The target is a universal stress protein from Ramlibacter.

Target sequence: MYRRILVAVDGSDTSNKALVAALQLARDRDAQVLLLHCVDELLLLAAGGLGVGSAPERGSRVLEDAEAIAKAAGVRVDKRLVDMPAQRLGETVAEHARDWKADLVVIGSHGRRGLGRLLLGSGAEQILRLAPVPVLCVRREASL

Starting antibody Fv, numbered sequentially along each chain (H: marks heavy residues, L: light, and target residues have no prefix): VH: DVQLQESGPSLVKPSQTLSLTCSVTGDSISSNDWSWIRKFPGNRLEYMGYVSDSGSTYYNPSLKSRISITRDTSKNQYYLDLNSVTTEDTATYYCANLGLEYWGQGTLVTVSA VL: DIVLTQSPATLSVTPGNSVSLSCRASQSAQLILHWYQQKSHESPRLLIKYAQIPDSGIPSRFSGSGSGTDFTLSINSVETEDFGMYFCQQDYTSPKTFGGGTKLEIK

Computed backbone of the complex, before any changes:
Amino acid sequence: MYRRILVAVDGSDTSNKALVAALQLARDRDAQVLLLHCVDELLLLAAGGLGVGSAPERGSRVLEDAEAIAKAAGVRVDKRLVDMPAQRLGETVAEHARDWKADLVVIGSHGRRGLGRLLLGSGAEQILRLAPVPVLCVRREASL
Amino acid sequence: DVQLQESGPSLVKPSQTLSLTCSVTGDSISSNDWSWIRKFPGNRLEYMGYVSDSGSTYYNPSLKSRISITRDTSKNQYYLDLNSVTTEDTATYYCANLGLEYWGQGTLVTVSA
Amino acid sequence: DIVLTQSPATLSVTPGNSVSLSCRASQSAQLILHWYQQKSHESPRLLIKYAQIPDSGIPSRFSGSGSGTDFTLSINSVETEDFGMYFCQQDYTSPKTFGGGTKLEIK
Repeated sequence: MYRRILVAVDGSDTSNKALVAALQLARDRDAQVLLLHCVDELLLLAAGGLGVGSAPERGSRVLEDAEAIAKAAGVRVDKRLVDMPAQRLGETVAEHARDWKADLVVIGSHGRRGLGRLLLGSGAEQILRLAPVPVLCVRREASL
Repeated sequence: DVQLQESGPSLVKPSQTLSLTCSVTGDSISSNDWSWIRKFPGNRLEYMGYVSDSGSTYYNPSLKSRISITRDTSKNQYYLDLNSVTTEDTATYYCANLGLEYWGQGTLVTVSA
Repeated sequence: DIVLTQSPATLSVTPGNSVSLSCRASQSAQLILHWYQQKSHESPRLLIKYAQIPDSGIPSRFSGSGSGTDFTLSINSVETEDFGMYFCQQDYTSPKTFGGGTKLEIK
């Protein structure tokens, strides 16, 4: 159980804590890991108003940093970048979990745009509702 | 490029409230989580707490009810209030993001009678 | 709280030589250990994140190693601009904590 772990990463501190937790579990269970990053340019624009960003390069850097953390942990990983998602975050994560045959999804409780008064960000809540497998959710203040 | 700048008084009397401002440029304060850190004489660093992108807070238990971190999104600023200070609160105070990647220049606050 | 103990407290080196700075954690911080440089009258600068990954723009002479409780910052061929304080910092267990620092000074 927990032999195929999908980790949704977004480059945030909370996401990176979730990634470290997933890598510990993967090493202990000799599991395969898929790193998934979904670019959300609409959410970035809404949060910053008229913010200007290089979303494709930012997305590639998120996965490169996540892979470097995995390498430091001694865990080989596969990567997927969804740079033009057709669906909402939770639907995209669920689709990739089914296609890759994940048996666990790992997320941070809040993404790059947290909704501070909530225990879960909207992306995390969506993933919890739609994921076809168990979800491990790591909180912003977690002591791992 | 994100830049952070601390401002406030350099001298505070014991029992008063130490109040500092961090001005943020190059990023919207509502898009990130923001921290306060202090460095005591003798180079000991202490993480004080953060205010999140939505206004929720975390405070180091060592500071308990003495600390308050707030923000004003219209001014792109966040604030530190430290109540009931003593000479042991003399330190250089820094603002930074949650990940401690970007730091302000720091401001020395001396607590002296 | 995780206590980080840095050694030595002061390290004197001739420019061009290499050094290693130690950070030991009172309990495991896994890989969530970062290294900072602070020169006189400057703010801390992130050097190495997650024990082993240089931050963007950090010179290649800086490298980090270790995991768990024993971490090392290495500086190959120290340059005159490298003198100053070096701190480790963990975020594995709240609150975030820092080591006491190592002062790197000219011999």

Every structure and every effect on binding described here is a computed prediction, not a measurement.

## Step 1: H:S31D and L:I32A

H:S31 in CDR-H1 only grazes R112, while L:I32 in CDR-L1 rests against K17 and V20. Together the swaps are predicted to be strongly deleterious. The variant cannot be placed reliably on the target. Losing isoleucine's nonpolar bulk is a plausible cause, but neither swap is tested alone.

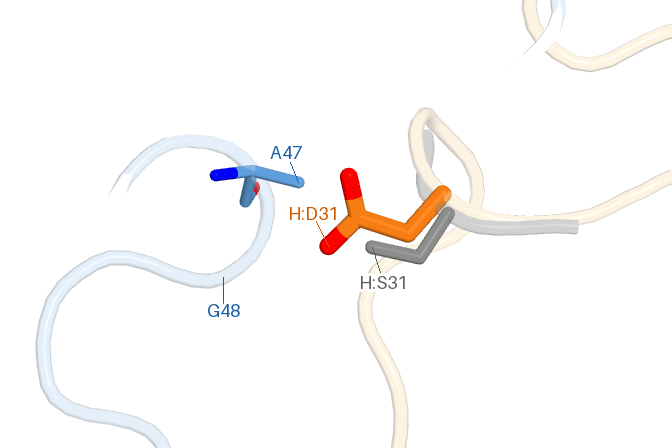
H:S31D near A47 and G48, overlaid on the earlier design's pose, with the old side chain gray, the new one orange and target residues blue. Throughout, dashed lines are the polar contacts of just the one model drawn; only those that persist from model to model count as bonds in the text.

## Step 2: H:S30D

H:S30 in CDR-H1 has no lasting contact with the target. Aspartate here is predicted to be neutral. It merely brushes G114, apparently leaving its charge without a partner.

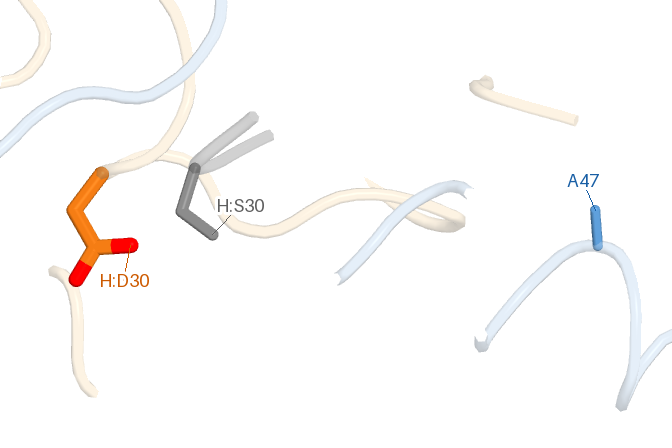
H:S30D, shown with target A47.

## Step 3: H:G99K and L:I53R

H:G99 in CDR-H3 lightly touches D13, and L:I53 in CDR-L2 lies against the helical residues A68 and I69. The prediction for this pair is strongly deleterious. No dependable binding mode emerges. Lysine may not fit glycine's space, or arginine may suit the nonpolar patch poorly.

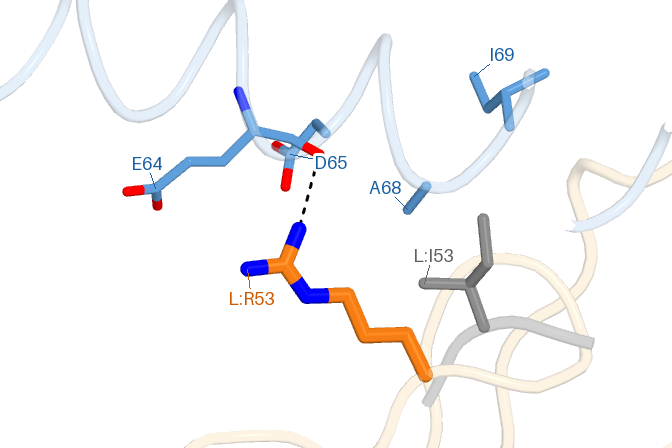
L:I53R with target E64, D65, A68 and I69.

## Step 4: H:S30T

This swap adds a methyl group to H:S30, which makes no stable contact. No change in binding is predicted. Threonine also stays clear of the target, so the starting design remains the running best.

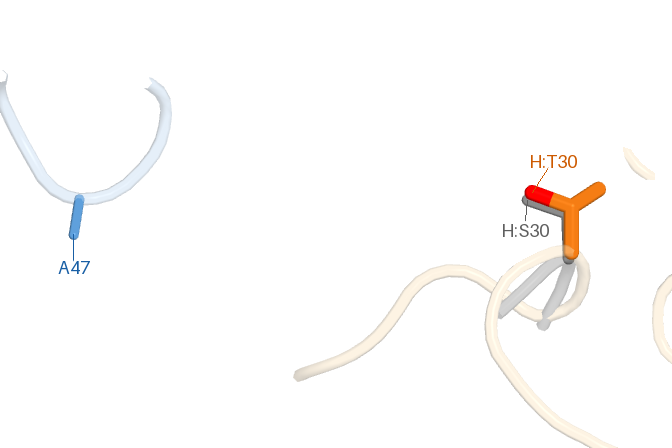
H:S30T, shown with target A47.

## Step 5: L:Q30N

L:Q30 in CDR-L1 leans on Q24. Shortening it by one methylene is predicted to be beneficial, and the variant becomes the running best. Asparagine sits against V20 and hydrogen-bonds to Q24, suggesting that the shorter side chain positions its amide better on this helix. Elsewhere, H:D33 nestles against R140, while L:Y50 loses its hydrogen bond to N16.

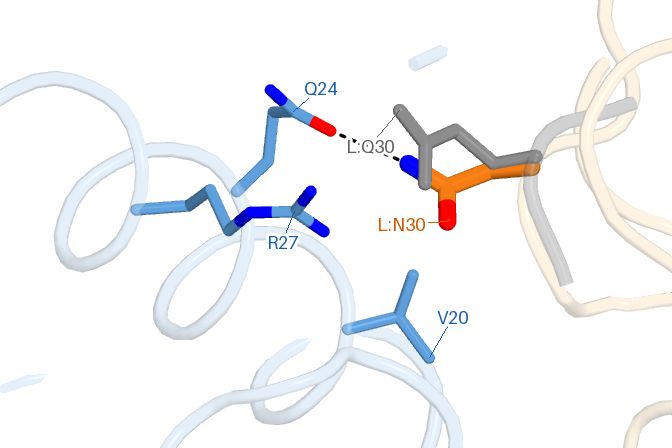
L:Q30N with target V20, Q24 and R27.

## Step 6: L:S94R

L:S94 in CDR-L3 hydrogen-bonds to the backbone of E141 and, through its own backbone, to S143. Arginine is predicted to be deleterious. It keeps the S143 bond but loses the one to E141, and H:D33, H:Y50 and H:L98 all lose packing with R140. L:Y50 gains bonds to D13, but a small hydroxyl group seems to suit the target's tail better than a long cation.

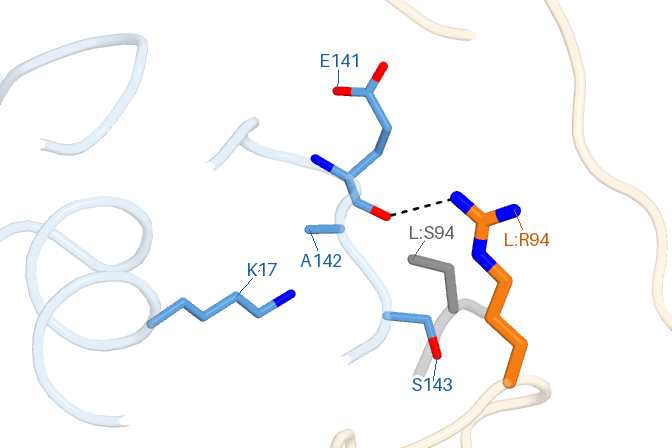
L:S94R with target K17, E141, A142 and S143.

## Step 7: H:D33A

H:D33 in CDR-H1 lies against R140 and forms a salt bridge with it. Replacing it with alanine has a deleterious predicted effect. Alanine no longer reaches the target, and L:Y92 loses its hydrogen bonds to L144. The charge pair probably helps hold the whole tail in place.

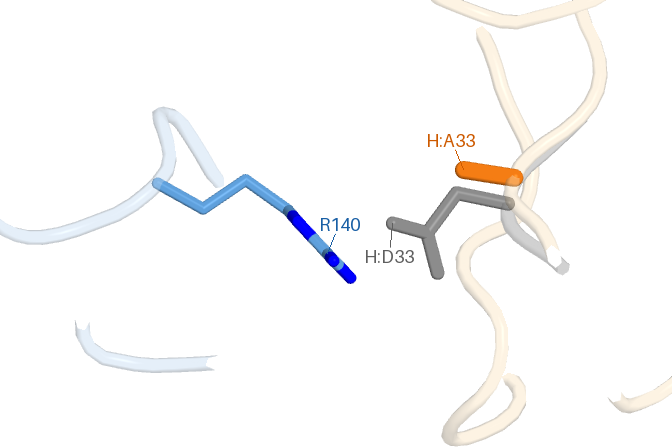
H:D33A with target R140.

## Step 8: H:D53E

H:D53 in CDR-H2 contacts G114 and forms another salt bridge with R140. The longer acid comes out neutral in the prediction. Glutamate keeps the bridge, though the G114 contact and H:S54's contact with G116 disappear. Charge may matter more here than length.

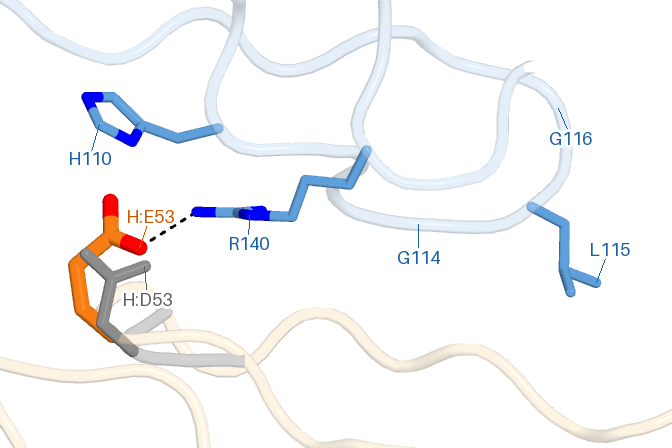
H:D53E with target H110, G114, L115, G116 and R140.

## Step 9: H:Y50R

H:Y50 in CDR-H2 lies along R140 and hydrogen-bonds to E141. This swap is predicted to be strongly deleterious. Arginine bonds to the backbone of E141 and A142, but the binder shifts and L:Y92 loses its hold on L144. Trading an aromatic ring for a positive charge beside R140 likely unsettles the site.

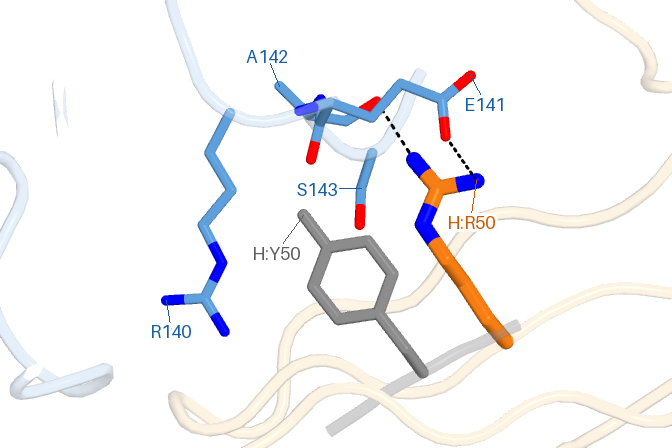
H:Y50R with target R140, E141, A142 and S143.

## Step 10: H:D33G and L:T93R

H:D33 pairs with R140, and L:T93 in CDR-L3 touches S143. The combination is predicted to be deleterious. Neither replacement keeps a stable contact, and L:Y92's bonds to L144 vanish again. As in step 7, the missing salt bridge could explain the result, leaving the effect of L:T93R unknown.

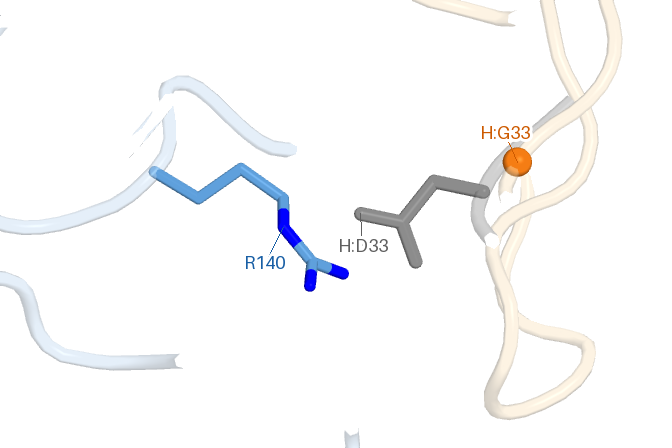
H:D33G with target R140.

## Step 11: H:S52I

H:S52 in CDR-H2 makes only glancing contact with R140. The predicted effect of isoleucine is deleterious. Its own contact is just as faint, but H:D33 and H:Y50 lose packing with R140, and L:Y92's backbone bond to L144 breaks. The branched side chain may crowd its neighbours.

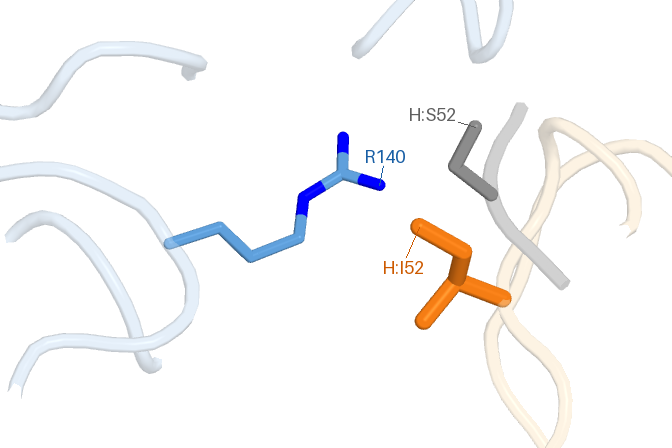
H:S52I with target R140.

## Step 12: L:Q52V and L:Y92F

L:Q52 in CDR-L2 touches A72, while L:Y92 in CDR-L3 rests on L144 and hydrogen-bonds to its backbone. The pair is predicted to be beneficial, and both swaps join L:Q30N in the running best.

Valine covers A68, I69 and A72, a nonpolar patch that plausibly prefers it to an amide. Phenylalanine keeps only the backbone-to-backbone bond with L144. The binder shifts, bringing H:D53 against G116 and into a bond with R117's backbone, while L:Y50 bonds to D13's backbone. H:D33 and H:Y50 lose packing with R140. Neither swap can be credited separately.

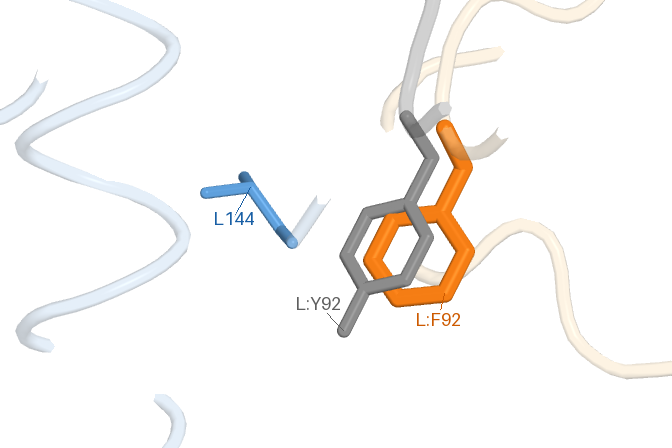
L:Y92F with target L144.

## Step 13: H:S30T

In the shifted complex, H:S30 skims G116 and R117. Threonine is again predicted to be neutral. Its backbone bonds to that of G116, but H:D53 loses its bond to R117, so the changes may cancel.

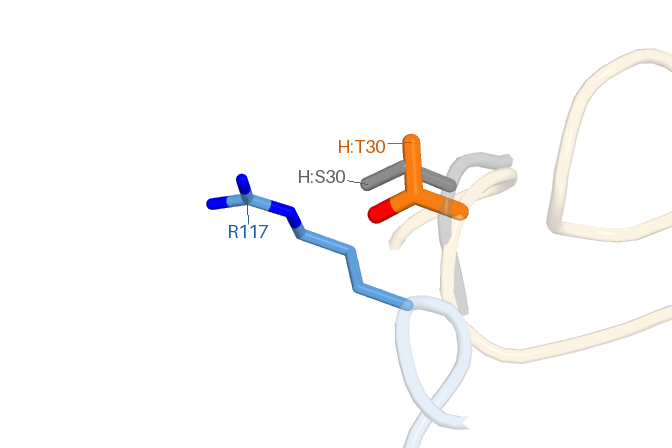
H:S30T with target R117.

## Step 14: H:L98T and L:L31F

H:L98 in CDR-H3 contacts E141, and L:L31 in CDR-L1 fits against I69, A72 and A73. A strongly deleterious effect is predicted. Threonine falls out of contact, phenylalanine misses I69, and L:I32 loses V20. Leucine's shape may suit either site or both, but the pairing hides which.

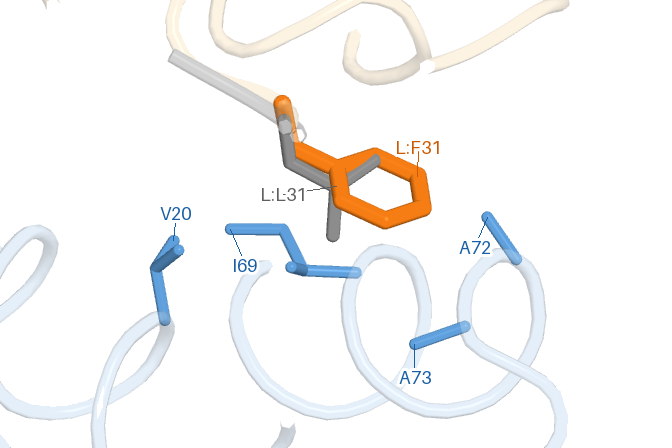
L:L31F with target V20, I69, A72 and A73.

## Step 15: L:Y50D and L:D91E

L:Y50 in CDR-L2 hydrogen-bonds to D13 and spreads across N16, K17, V20 and I69. L:D91 in CDR-L3 forms a salt bridge with K17, close to the acidic D13 and E141. These swaps are predicted to be strongly deleterious, and the complex has no trustworthy arrangement. Replacing a broad ring with an acid beside D13 is a likely cause, though lengthening L:D91 could also add repulsion.

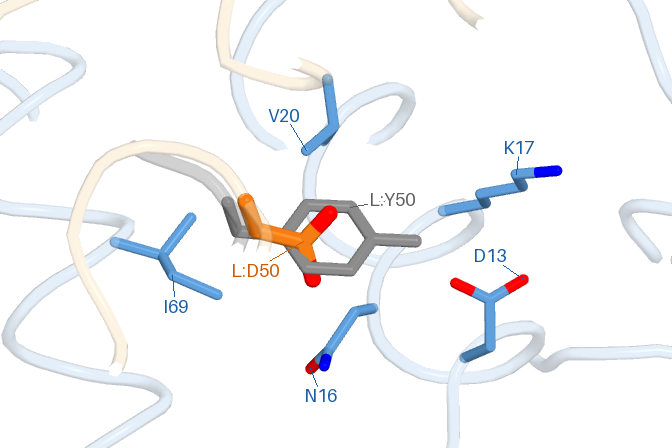
L:Y50D overlaid on the earlier design's pose, with target D13, N16, K17, V20 and I69.

## Step 16: H:S30E and L:P54V

H:S30 lies at the fringe of G116 and R117, and L:P54 in CDR-L2 has no persistent target contact. Predicted binding is essentially unchanged, so neither swap is kept. Valine stays off the target. Glutamate forms a salt bridge with R117, perhaps offset by the loss of H:D53's bond to that residue's backbone.

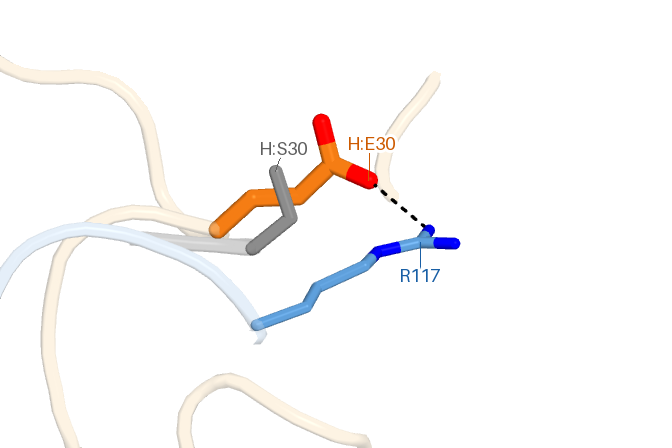
H:S30E with target R117.

## What the target favors

The best design overall comes from step 12 and carries L:Q30N, L:Q52V and L:Y92F. Its interface is modelled with confidence, and it is predicted to bind far better than the starting design.

Final sequences: VH: DVQLQESGPSLVKPSQTLSLTCSVTGDSISSNDWSWIRKFPGNRLEYMGYVSDSGSTYYNPSLKSRISITRDTSKNQYYLDLNSVTTEDTATYYCANLGLEYWGQGTLVTVSA VL: DIVLTQSPATLSVTPGNSVSLSCRASQSANLILHWYQQKSHESPRLLIKYAVIPDSGIPSRFSGSGSGTDFTLSINSVETEDFGMYFCQQDFTSPKTFGGGTKLEIK

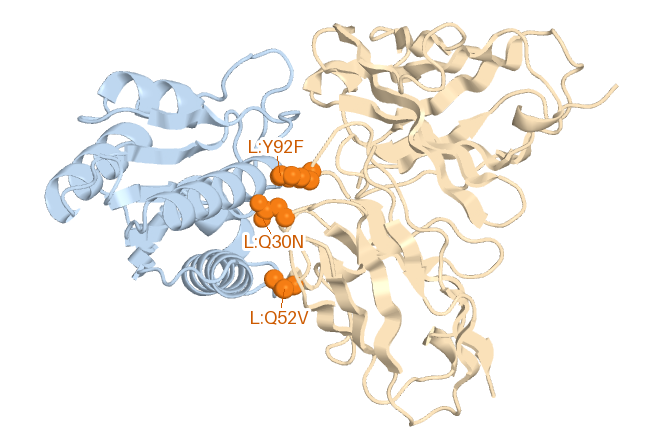
The final complex, with the target pale blue, the binder pale orange and the side chains that differ from the start as orange spheres.

On the target's helices, the predictions favor a short amide at L:30 for Q24 and aliphatic side chains at L:31, L:32, L:52 and L:53 over V20, A68, I69, A72 and A73. Tyrosine at L:50 spans both helices, and aspartate at L:91 pairs with K17. Apart from L:30, the evidence for these positions comes from paired swaps.

Around R140 and the tail, they favor acids at H:33 and H:53, tyrosine at H:50, and small serines at H:52 and L:94. H:L98 contacts E141, and L:92 holds L144 through its backbone with either tyrosine or phenylalanine. H:30 tolerates threonine or an acid without predicted gain.

The predictions argue against removing the H:33 acid, adding bulk at H:52, or placing arginine at H:50 or L:94. Each of these disturbs contacts well beyond the swapped residue.